A nanobody against a JAB domain-containing protein from Paenibacillus

The starting design is a 113-residue nanobody that sits against a largely helical patch of its target, a JAB domain-containing protein from Paenibacillus. All structures and binding effects here are model predictions, so experiments might show something different.

Target sequence: MAETSLNNIQMTIKAYEELLAICARLYPHEACGVLAQSEFSESVDLVLPIQNVHDHPENFFSFHPREWTHTFFGMQKNRQQLAGFFHSHPHSEALPSLSDYDGFVPLTGMTYWIVSLQEADSPSVQPYQMRDGQLKSLPLVLA

Starting nanobody: DVQLVESGGGLVQPGGSLRLSCAASESIFRFNYLAWYRQGPGEQRELVAVIFSDGSALYADSVKGRFTISRDNAKNMVYLLMSNLRPEDTAVYYCNRLLQGPWGQGTQVTVSS

Backbone model:
Amino acid sequence: MAETSLNNIQMTIKAYEELLAICARLYPHEACGVLAQSEFSESVDLVLPIQNVHDHPENFFSFHPREWTHTFFGMQKNRQQLAGFFHSHPHSEALPSLSDYDGFVPLTGMTYWIVSLQEADSPSVQPYQMRDGQLKSLPLVLA
Amino acid sequence: DVQLVESGGGLVQPGGSLRLSCAASESIFRFNYLAWYRQGPGEQRELVAVIFSDGSALYADSVKGRFTISRDNAKNMVYLLMSNLRPEDTAVYYCNRLLQGPWGQGTQVTVSS
Repeated sequence: MAETSLNNIQMTIKAYEELLAICARLYPHEACGVLAQSEFSESVDLVLPIQNVHDHPENFFSFHPREWTHTFFGMQKNRQQLAGFFHSHPHSEALPSLSDYDGFVPLTGMTYWIVSLQEADSPSVQPYQMRDGQLKSLPLVLA
Repeated sequence: DVQLVESGGGLVQPGGSLRLSCAASESIFRFNYLAWYRQGPGEQRELVAVIFSDGSALYADSVKGRFTISRDNAKNMVYLLMSNLRPEDTAVYYCNRLLQGPWGQGTQVTVSS
């Protein structure tokens, strides 16, 4: 039986704080990038931002392609496992929008993380996994 | 539905050469970068080379100097010229956008004496 509907995803507290700090620093632009697990880690412990080069960066994101390529090769070289993609919503909840679905081509086994900065005093981080054409929320466990 | 069709694989001796081809649908060329990946037996899929719309390329360290990626935008084709092949280059080779599915069937390259 597939276990993905009952799984959670773990992130270290340091990576969680770093993710929020990166997203806050780039406000009011959508921050974006990838999340990884270092070799031997069972938790997401690496936050790898990638420059948002979208023409309308407050509401959309697009990875800088050369920076993304260098980041990918770096992960391969360092035996880091790609765990997911992230972007921030500076002005809305951590819920997938129609444009988020258009911007994500689903990859099997990948997670998609949305960081909401709508409430400055209470930012939120919500990972999702693609199931049956829809992004379904995934419990986040800080370790 | 995005279509990518890989071809040109085969059995080759160490030190030999092969040229892989990837026929891509026109919709794939809306993106600025296309790539070759490979997956050896029991291994994870790895990125091998990326070509950008301006013709410039980046390579994994393991293939730099031996492999050349190229594109023909008029024909919607991407190529991988592999030279000085080694047994560790044995894999199924896939063409795709950078970390976007779906994947094609791939083309098998086997380097063996």

Residues are numbered sequentially along each chain, not by an antibody scheme. In the binder's CDR2 loop, Val50, Phe52 and Leu58 gather around target Thr69, while Asp54 and Ser56 make polar contacts with target Arg66. Tyr33 of CDR1 rests on target Pro65, and Leu98 and Leu99 of CDR3 meet target Trp68. The framework takes part too: Leu47 lies against target Phe72 and Phe73, and Asp61 forms a salt bridge with target Lys77.

Each trial makes one replacement in the template, meaning the best design so far, and is judged against it.

Q: Does the Y59H variant lose or gain predicted affinity relative to the template?

A: Neither, so the template stays. Binder Tyr59, in CDR2, only grazes target Phe73, and histidine does the same. With so little contact, the kind of ring probably matters little.

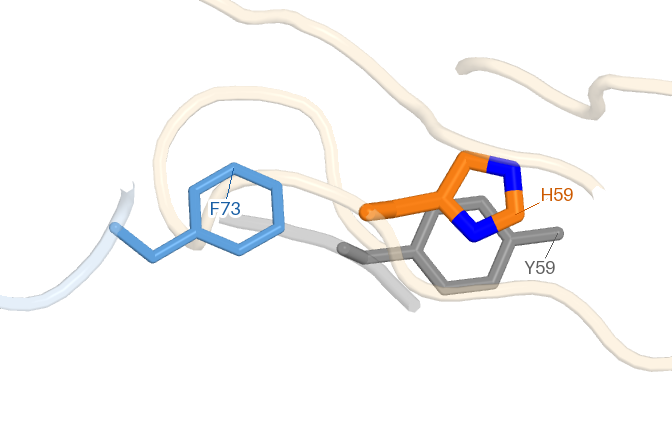
Y59H beside target Phe73, with the old side chain in gray, the new one in orange and the target in blue. Each close-up shows one of several predicted models, with close polar atoms joined by dashes; only those that persist from model to model count as bonds in the text.

Q: True or false: D54K would cost the binder some of its predicted binding.

A: True, and the loss is large. Binder Asp54 pairs its negative charge with target Arg66. Lysine would bring two positive charges together instead, and the model no longer places the binder reliably.

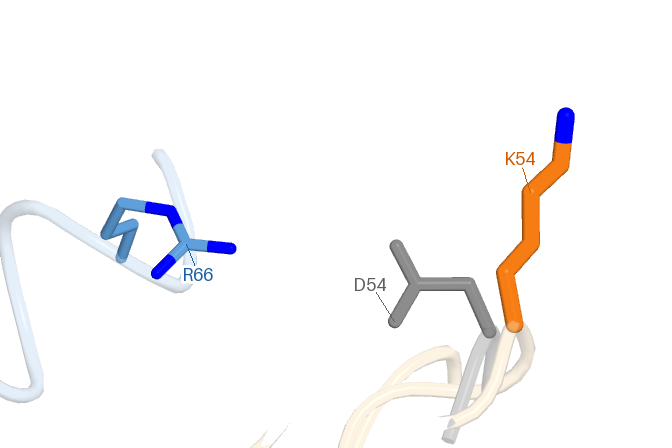
D54K beside target Arg66.

Q: With Y59A, would the modelled binder hold the target more firmly?

A: No, about as firmly as before, and the template keeps Tyr59. Alanine still brushes target Phe73, so the ring seems dispensable. The salt bridge from binder Asp61 to target Lys77 disappears without evident cost, suggesting that it contributes little.

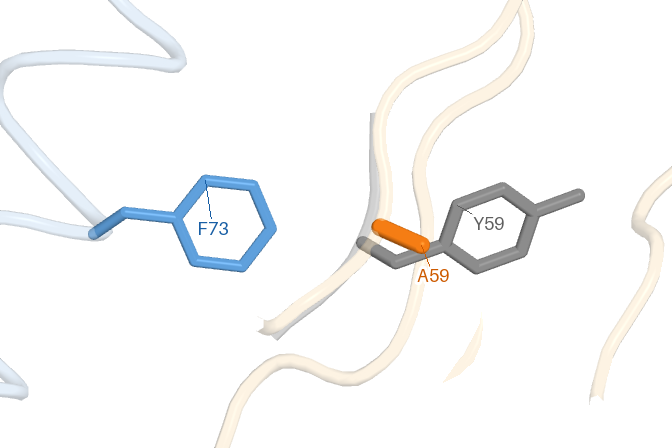
Y59A beside target Phe73.

Q: Would you expect D54I to loosen the binder's hold?

A: Yes, the predicted hold loosens greatly, and no dependable pose emerges. Isoleucine cannot form aspartate's salt bridge with target Arg66. Since a neutral side chain fails as lysine does, losing the acid is a likelier shared cause than charge repulsion alone.

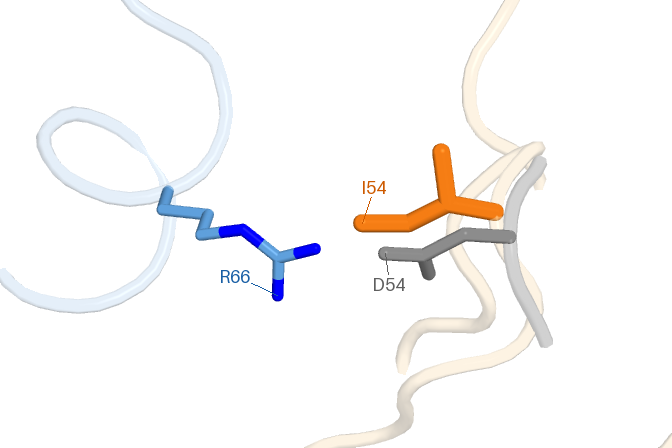
D54I laid onto the template's pose, with target Arg66.

Q: Does V50L raise or lower the computed affinity?

A: It lowers it sharply. Binder Val50 sits against target Thr69, and with leucine the binder's placement becomes uncertain. Both side chains are hydrophobic, but leucine is longer and branches farther out, so it may not fit the space.

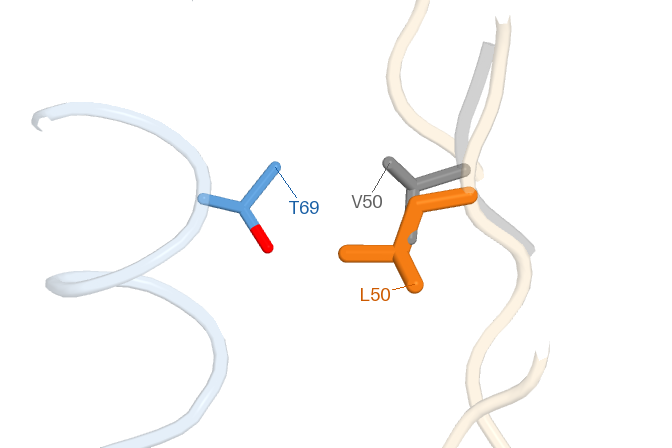
V50L beside target Thr69.

Q: True or false: L98R would give up some binding.

A: True, predicted binding is lost. Binder Leu98, in CDR3, nestles against target Trp68 and Thr69, while the arginine variant finds no convincing pose. A long, charged side chain is probably a poor substitute in this largely nonpolar contact.

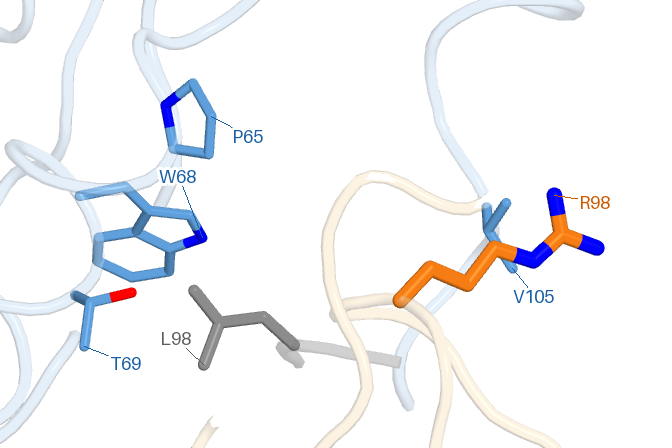
L98R laid onto the template's pose, with target Pro65, Trp68, Thr69 and Val105.

Q: If the binder carried L58F, would it grip the target more firmly?

A: No, less firmly in the model, so the template is unchanged. Binder Leu58 touches target Thr69 and His70, whereas phenylalanine keeps only His70, perhaps because the rigid ring fits less well. Binder Asp61 also loses its salt bridge with target Lys77, but Y59A tolerates that same loss.

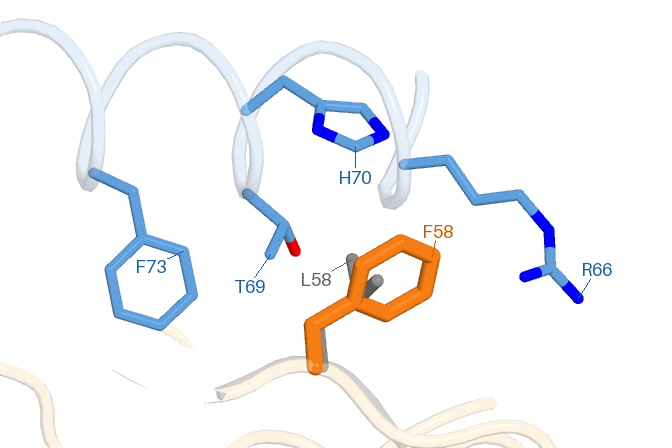
L58F among target Arg66, Thr69, His70 and Phe73.

Q: Would you expect F52R to loosen the hold on the target?

A: Yes, it is predicted to loosen severely. The ring of binder Phe52 covers target Pro65, Arg66 and Thr69, and with arginine the model cannot settle on a pose. Removing that broad surface while adding positive charge near Arg66 plausibly does the damage.

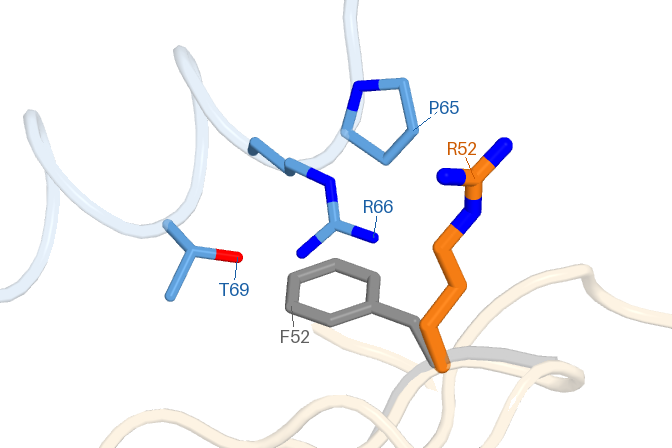
F52R laid onto the template's pose, with target Pro65, Arg66 and Thr69.

Q: Does the S56G variant gain or lose affinity?

A: Neither is predicted, and the template keeps serine. Binder Ser56 hydrogen-bonds to target Arg66, while glycine makes only glancing contact. That bond appears optional, perhaps because binder Asp54 is the arginine's main partner.

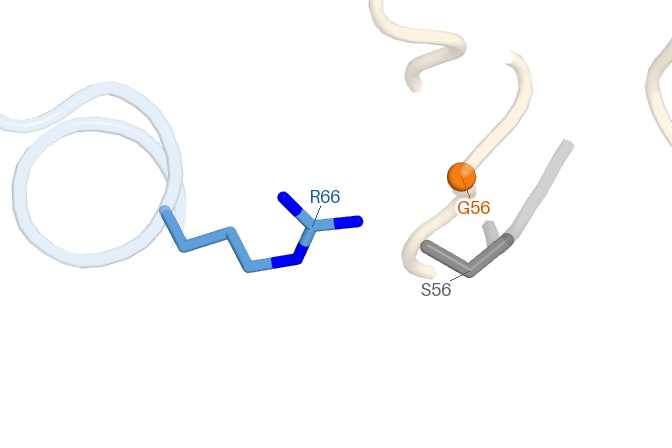
S56G beside target Arg66.

Q: True or false: L58E would cost the binder some binding.

A: False; it gains predicted binding and becomes the template. Glutamate keeps leucine's contact with target Thr69 and gives up the one with His70, which does not itself explain a gain. A negative charge near target Arg66 may help, something neither leucine nor phenylalanine offers.

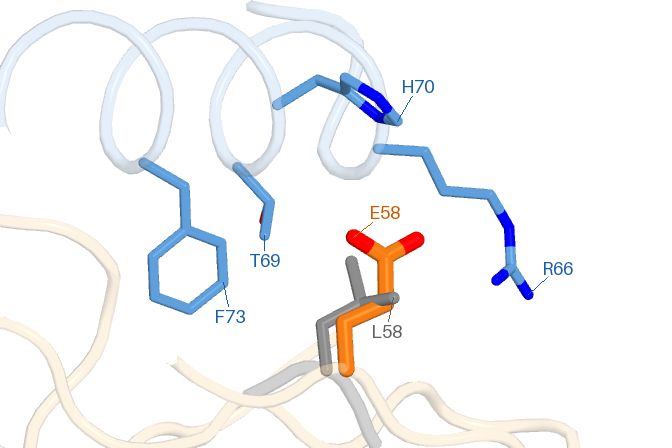
L58E among target Arg66, Thr69, His70 and Phe73.

Q: With F52Y, would the binder hold on more firmly?

A: No, the computed hold is about the same, and Phe52 stays. Tyrosine still lies against target Pro65 and Arg66, and trades packing on Thr69 for a hydrogen bond to it. Set beside F52R, this suggests that the aromatic ring is what counts.

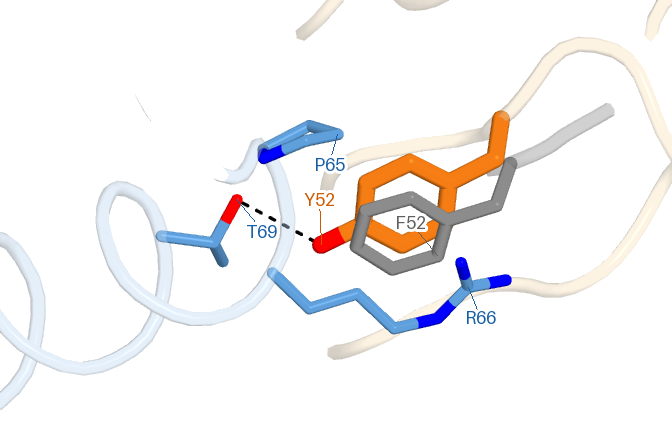
F52Y beside target Pro65, Arg66 and Thr69.

Q: Would you expect F31G to weaken the binder's grip?

A: No, the modelled grip is essentially unchanged, and the replacement is not carried forward. Neither phenylalanine nor glycine at this CDR1 position makes lasting contact with the target. Binder Glu58 slips off target Thr69, with no apparent penalty.

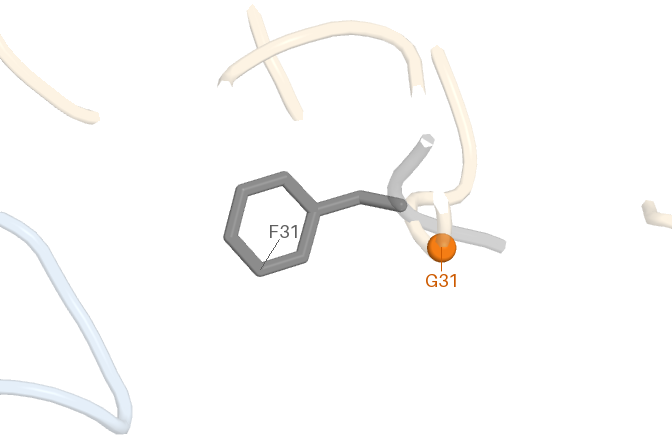
F31G with the old binder laid onto the new pose, and no target residue near enough to draw.

Q: Does Y33D lose or gain affinity relative to the template?

A: It gains predicted affinity and joins L58E in the template. Binder Tyr33 rests on target Pro65, which the shorter aspartate hardly reaches. Meanwhile binder Leu98 picks up contact with Pro65, and framework Glu46 meets target Gln76. Removing the bulky ring may let the binder settle better, though the added charge could also contribute.

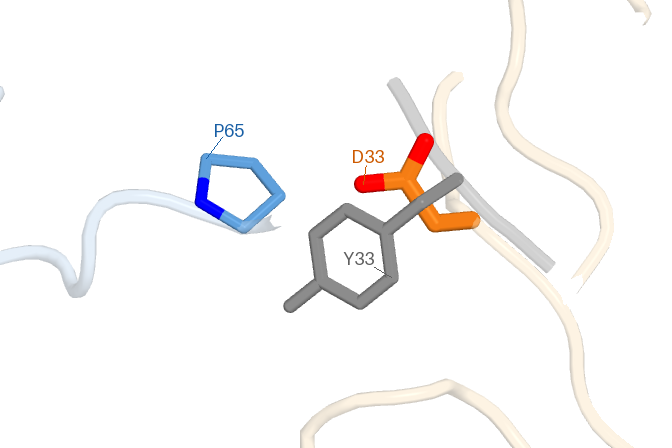
Y33D beside target Pro65.

Q: True or false: F52Y, now made alongside Asp33, would cost some binding.

A: False; predicted binding is retained, and the template again keeps Phe52. As before, tyrosine preserves the contacts with target Pro65 and Arg66 and hydrogen-bonds to Thr69. Binder Leu47 gains contact with target Thr69, while binder Gln44 loses a hydrogen bond to target Gln81.

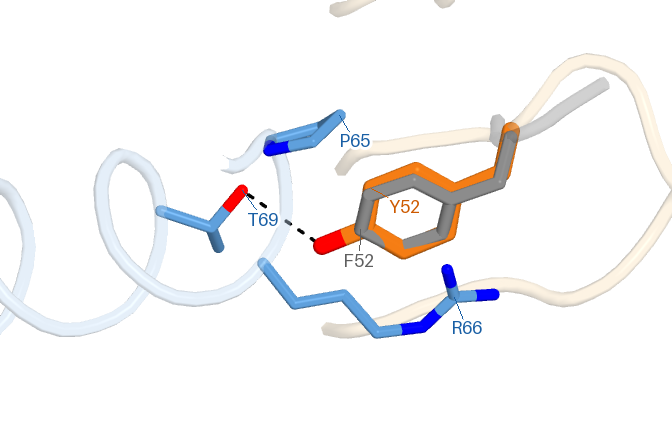
F52Y with target Pro65, Arg66 and Thr69.

Q: If the binder carried P102R, would it hold the target more firmly?

A: Yes, more firmly in the model, and this becomes the template. Neither proline nor arginine at this CDR3 position touches the target consistently, so the effect is probably indirect. Binder Gln44 switches its hydrogen bond from target Gln81 to the backbone of Leu82, while binder Leu47 and Leu99 gain contact with target Thr69 and Pro65, respectively. Releasing proline's backbone constraint might allow these shifts.

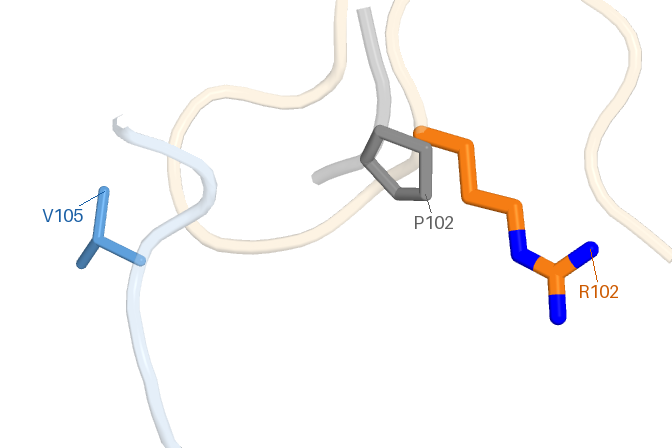
P102R with target Val105.

The best design overall carries L58E, Y33D and P102R. It is predicted to bind far better than the start, and its interface is modelled with confidence.

Final nanobody: DVQLVESGGGLVQPGGSLRLSCAASESIFRFNDLAWYRQGPGEQRELVAVIFSDGSAEYADSVKGRFTISRDNAKNMVYLLMSNLRPEDTAVYYCNRLLQGRWGQGTQVTVSS

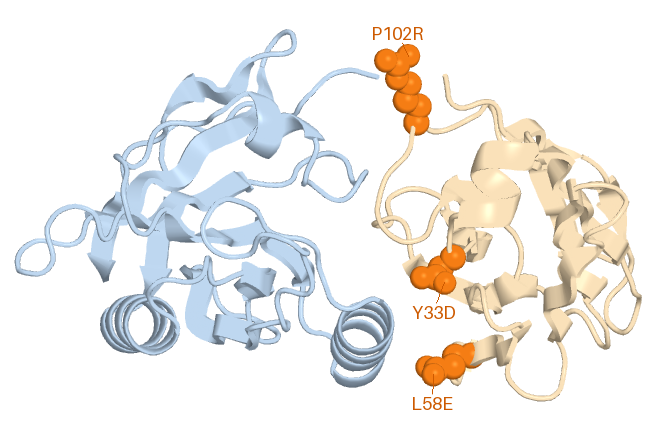
The final complex, with the target in pale blue, the binder in pale orange and the replaced side chains as orange spheres.

What does this target want from a binder? The predictions favor acidic partners for target Arg66. In the final model, binder Asp54 and Glu58 both form salt bridges with it, and Glu58 also hydrogen-bonds to target His70. Along the helix they favor an aromatic ring at binder position 52, leucines at 98 and 99 against target Pro65 and Trp68, and a compact valine at 50. Framework Leu47 covers target Thr69, Phe72 and Phe73, although it, like Leu99, is untested by replacement.

The predictions also prefer aspartate to tyrosine at binder position 33 and arginine to proline at 102, despite little direct contact, while positions 31, 56 and 59 tolerate the replacements tried. They argue against removing the acid at 54, putting arginine at 52 or 98, and adding hydrophobic bulk at 50 or 58.